# Tuning a minibinder against a Vibrio outer membrane protein

Target, an outer membrane protein from Vibrio: MKNRVFAALFSSSIALFTFPSFAESGFEVTAIADAWVAKTDYKHDADVILSSDRDTKFTGSLALKHDISYVPDFRIRFSPVEMEYISFNKTDFTFYYDLIEHELLHFDAGLTLSQYSSGVYSNPVDPTQDFSKLLFSWYANAAITVPDTNLDIIGEFDFGNSDGDKTADVTAGMRYRFELDKADVAIRAGYRVMDYRFNLFSGPSDTYLTHGAFVGLEVGF

Starting binder: NRRMRRDGDFFFDVAMDFFFRIIFSILRVIRRLRRNGGSSDDRERFERRIFYELIREILEGFAEFMRAFERYEREIEREIERRR

Every structure and every change in binding described here comes from computation, and none has been checked by measurement.

## The N-terminal loop and the beginning of each helix

Problem: What does F12->R, early in the binder's first helix, do to the starting design?

Solution: Computed binding goes down. F12 lies against target F159, K166, T167 and A168, and its backbone hydrogen-bonds to target D195. The mutant cannot be placed reliably, so its contacts are unknown, but a charged arginine is probably a poor substitute for a ring covering F159 and A168. The starting binder remains the working design.

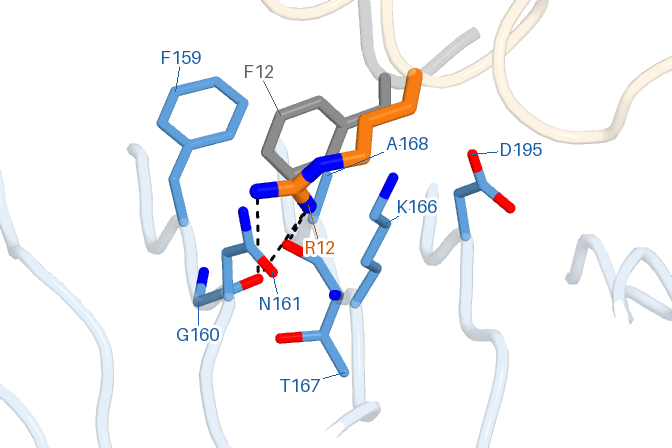
F12->R, with the old side chain in gray, the new one in orange and target residues, including F159, K166, A168 and D195, in blue. Dashes in these pictures mark polar contacts in a single prediction; the text follows the consensus of the predictions, so the two can differ.

Problem: How does G8->P, in the binder's N-terminal loop, fare?

Solution: It brings a large predicted gain and joins the working design. G8 only grazes target S205 and T207, whereas P8 rests against S205. Binder R6 also reaches target A46, while F12 loses its backbone hydrogen bond to target D195. Proline restricts the backbone far more than glycine, so it may hold the loop in a shape suited to the target.

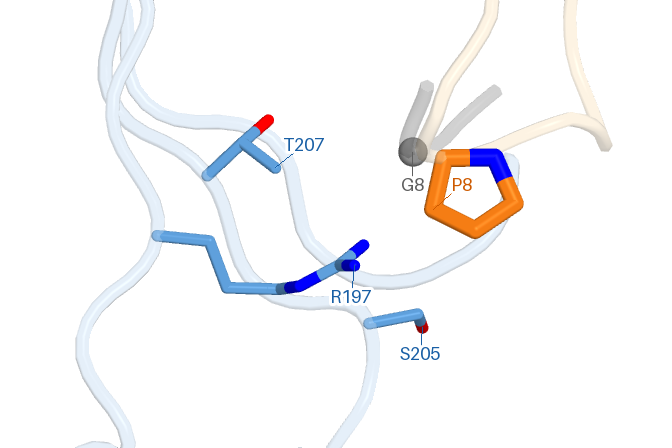
G8->P beside target R197, S205 and T207.

Problem: What follows from R48->I in the binder's second helix?

Solution: The mutation is predicted to be neutral, and R48 stays. A salt bridge to target D148 gives way to nonpolar contact with P147, and binder R6 leaves target A46. The new packing may roughly repay the lost charge pair.

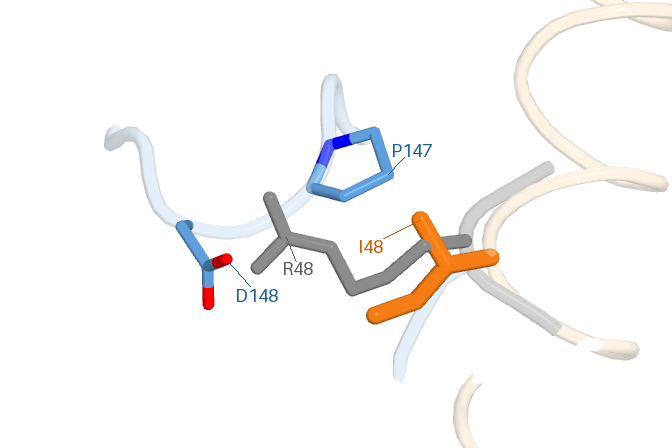
R48->I beside target P147 and D148.

Problem: F11->R/I30->A/E79->S alters both ends of the binder's first helix and the far end of its second. What is the result?

Solution: Predicted affinity is much lower, and the mutant is dropped. F11 had covered target V193, D195 and L209, I30 had met target I100, and E79 had no lasting partner. No dependable arrangement emerges for the mutant. Charging one hydrophobic contact and shrinking another could both hurt, but the mutations cannot be judged separately here.

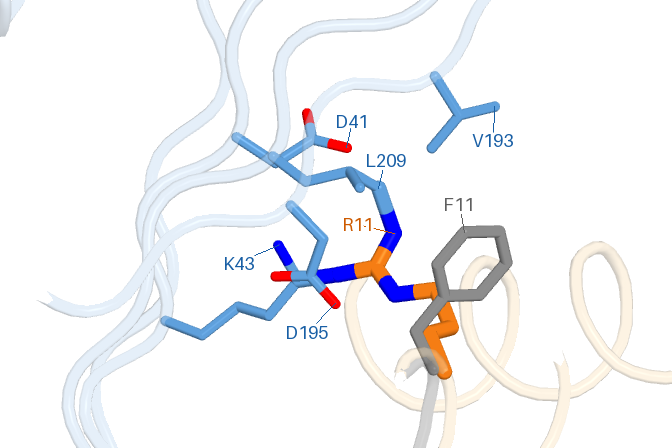
F11->R among target D41, K43, V193, D195 and L209.

Problem: Near the binder's N-terminus, what is the effect of M4->R?

Solution: Computed binding hardly moves, so M4 is retained. The methionine only brushes target K43, and the arginine finds no persistent partner. This loop position seems to contribute little with either side chain.

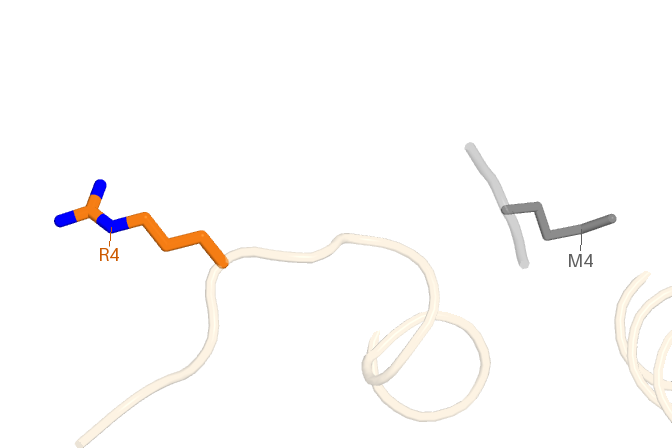
M4->R, with the old binder laid onto the new pose and no target residue near enough to draw.

## The helix faces on the target's strands

Problem: What happens with I58->L, midway along the binder's second helix?

Solution: Predicted affinity is about the same, and the mutation is not kept. Both isomers lean on target I144, which suggests that either shape serves this nonpolar spot. Binder R6 parts from target A46, and binder F69 from target Y191 and H211, at no evident net cost.

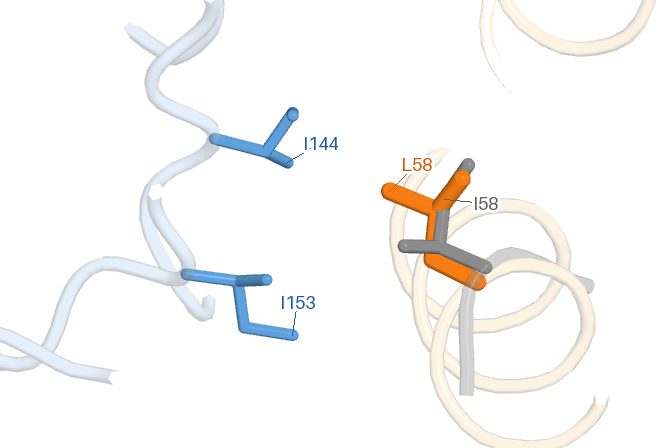
I58->L next to target I144 and I153.

Problem: How does the complex respond to F11->Q in the binder's first helix?

Solution: The mutation is predicted to destabilize it severely, so F11 stays. Q11 still touches target L209 and hydrogen-bonds to K43, but gives up V193 and D195. Elsewhere, binder P8 gains a backbone hydrogen bond to target K43 and binder Y72 meets V48, while binder F69 loses Y191 and H211 and binder R83 loses D47. The new polar bonds apparently cannot replace a large hydrophobic side chain lying across the strands.

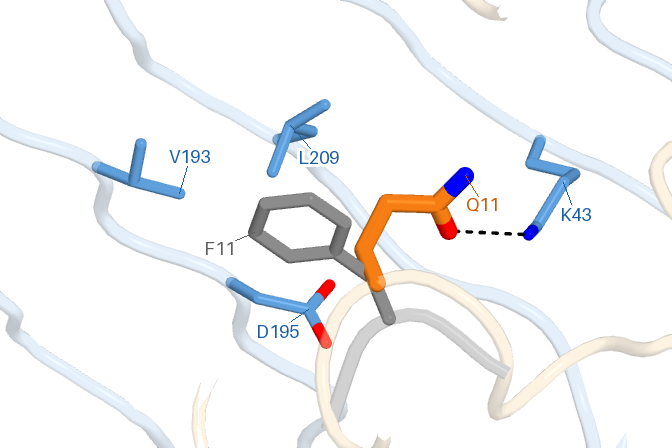
F11->Q with target K43, V193, D195 and L209.

Problem: What does I58->V do in the binder's second helix?

Solution: Computed binding goes up, and V58 joins P8 in the working design. I58 presses on target I144, while the shorter valine only skims I144 and I153. Binder R6 also loses target A46. These contacts do not explain the gain, although a smaller side chain might let the helix settle more comfortably than isoleucine or leucine does.

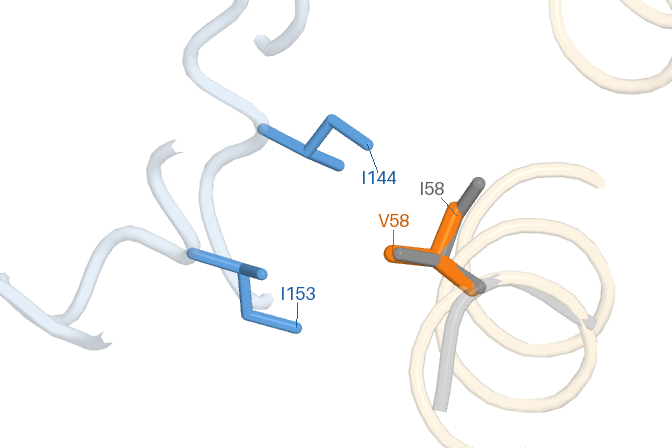
I58->V next to target I144 and I153.

Problem: M16->Q/F51->I/I76->V spans both binder helices. How does it compare with the working design?

Solution: There is a predicted loss, and none of the mutations is kept. Q16 stays on target F159, as M16 did. F51 had spanned target H102, L104 and L105, whereas I51 meets L104 and P147, and binder L54 picks up L105. Position 76 shifts from target V48 to I49. Removing the broad ring or placing a polar amide against F159 could be responsible, but no mutation is isolated.

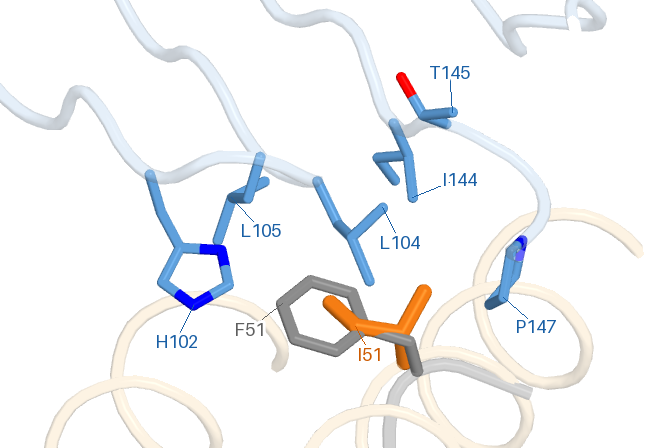
F51->I near target H102, L104, L105 and P147.

Problem: What comes of I26->W, in the later part of the binder's first helix?

Solution: It is predicted to be strongly deleterious, and I26 remains. The isoleucine sits on target L105, and the tryptophan extends over L105, H106, F107, A142 and I144. Wider contact need not mean a better fit: the bulky ring may crowd a space suited to a smaller side chain, though the contacts alone do not establish this.

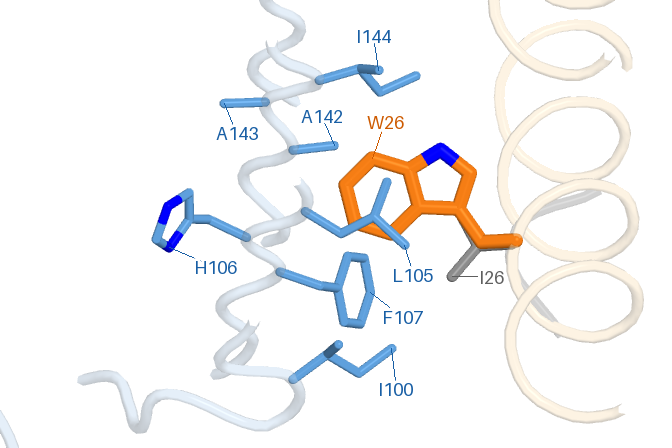
I26->W among target L105, H106, F107, A142 and I144.

Problem: Near the binder's C-terminus, what does I80->V change?

Solution: There is no clear predicted gain or loss, so I80 stays. It lightly touches target S51, and valine makes similarly faint contact with I49 and S51. With so little packing at stake, a methyl group probably matters little.

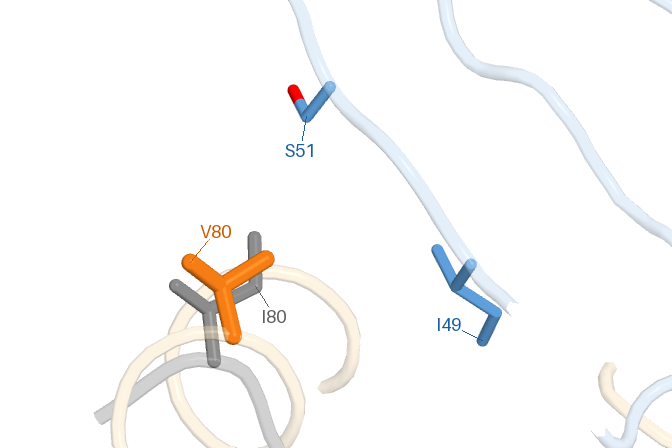
I80->V near target I49 and S51.

Problem: How does I22->V, in the middle of the binder's first helix, turn out?

Solution: Computed binding holds level, and the working design keeps I22. Firm contact with target F157 becomes marginal, while binder R6 regains target A46. The trimming may be tolerated because neighboring binder F19 also covers F157.

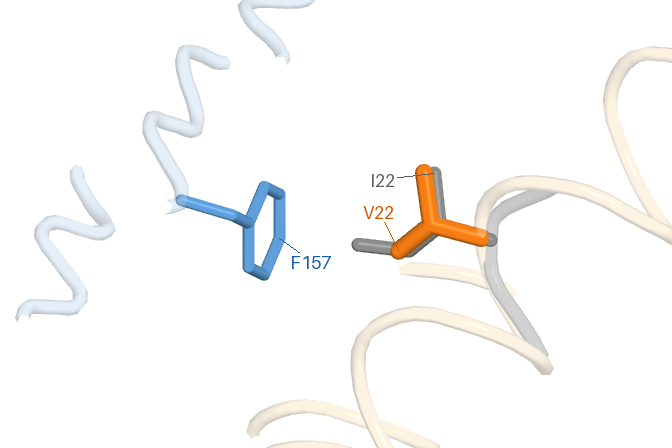
I22->V beside target F157.

Problem: One turn earlier in that helix, what is the effect of F19->Y?

Solution: The mutation is predicted to be neutral and is not adopted. Both rings lie against target A140, F157 and F159. The shared aromatic surface seems to do the work, with the hydroxyl accommodated but adding nothing evident.

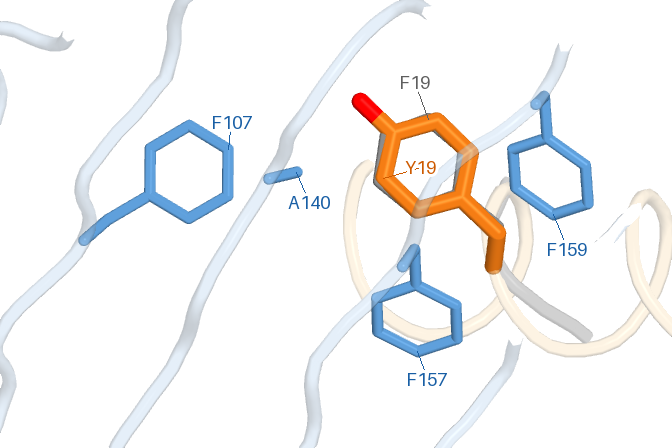
F19->Y among target F107, A140, F157 and F159.

## Around the target's L104 and P147 loops

Problem: F11->M/Y52->R/R74->A changes the binder's first helix once and its second twice. What is the outcome?

Solution: Predicted affinity is essentially unchanged, and the working design stays as it is. M11 keeps target L209 but loses D195. R52 touches target P147, as Y52 did, and adds a salt bridge to D148. Position 74 has no stable target contact in either form. Methionine may be tolerated where glutamine is not because it is hydrophobic, although the new salt bridge could be hiding a cost.

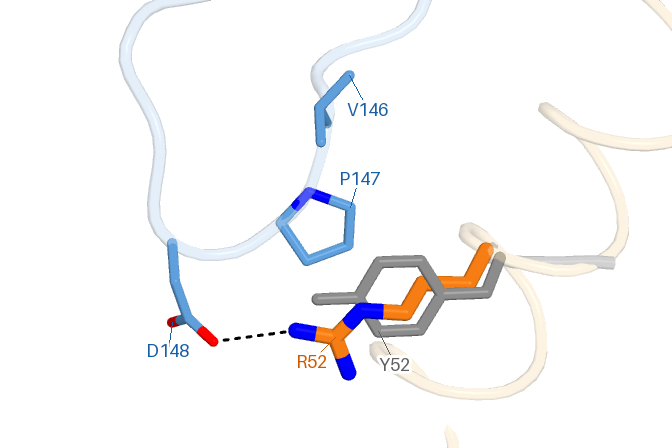
Y52->R beside target V146, P147 and D148.

Problem: What does F51->E do in the binder's second helix?

Solution: Computed binding goes down sharply, and F51 is retained. Its ring covers target H102, L104 and L105, while the mutant's position on the target is too uncertain to describe. Burying a carboxylate against leucines is probably costly. Together with the loss in the mutant carrying I51, this suggests a preference for a broad nonpolar side chain.

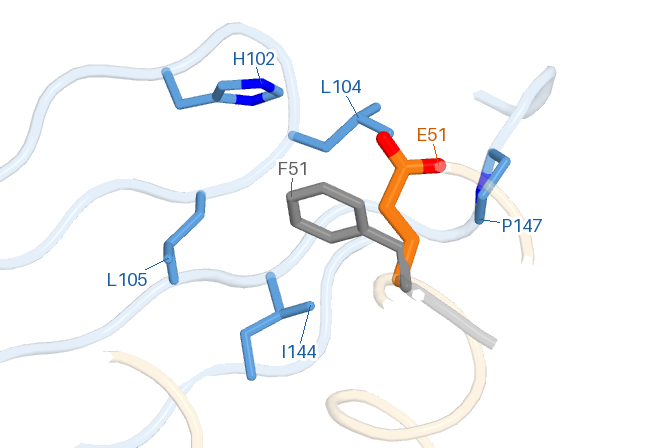
F51->E, with the mutant laid onto the earlier design's pose, near target H102, L104, L105 and P147.

Problem: How does R5->Y/I55->V/F69->V, in the binder's N-terminal loop and second helix, fare?

Solution: The combination is predicted to be beneficial and enters the working design. R5 only grazes target D45, A46 and D47, whereas Y5 settles on I49. V55 keeps target V146 and I153 but releases I144, which binder V58 now engages. Position 69 moves from target V193 and L209 to Y191. Binder Y52 also gains a hydrogen bond to the backbone of target P147, binder F62 reaches G173, and binder F12 loses A168. The smaller valines may let the helix reseat while tyrosine anchors the loop, but no single mutation can be credited.

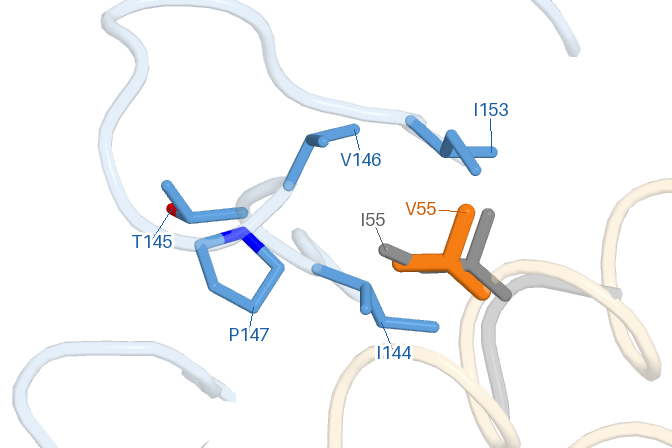
I55->V among target I144, V146, P147 and I153.

## The interface as a whole

The best design carries R5->Y/G8->P/I55->V/I58->V/F69->V. Its predicted affinity is much higher than that of the starting binder, and its interface is modelled with confidence.

Its sequence: NRRMYRDPDFFFDVAMDFFFRIIFSILRVIRRLRRNGGSSDDRERFERRIFYELVREVLEGFAEFMRAVERYEREIEREIERRR

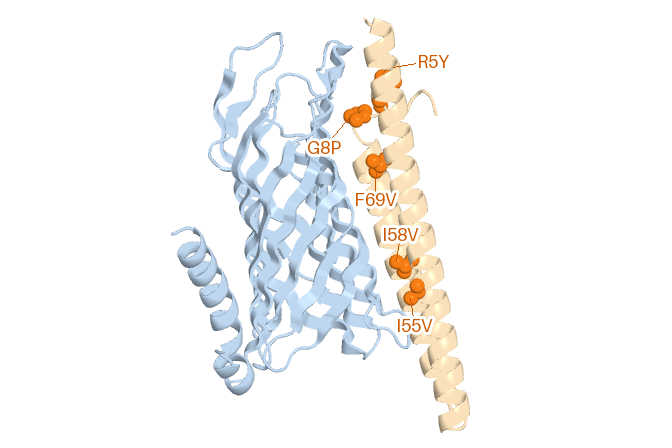
The whole final complex, with the target in pale blue, the binder in pale orange and the side chains that differ from the start as orange spheres.

The predictions favor hydrophobic helix faces laid across the target's strands. The clearest anchors are binder F11 on target D195 and L209, F12 on target F159, K166 and T167, and F51 on target H102, L104 and L105. Large nonpolar side chains suit all of them, and methionine may serve at 11. Binder position 19 accepts phenylalanine or tyrosine against target F157 and F159.

Around these anchors, the predictions favor modest size: isoleucine over tryptophan at binder position 26, and valine at 58 against target I144. Proline is strongly favored at loop position 8. Tyrosine at 5 and valines at 55 and 69 are supported only as a group. Binder positions 4, 22, 48 and 80 tolerate the substitutions tried without benefiting from them.

The changes to avoid, on these predictions, are charged or polar replacements for the aromatic anchors and extra bulk against target L105, even when they offer new hydrogen bonds or wider contact.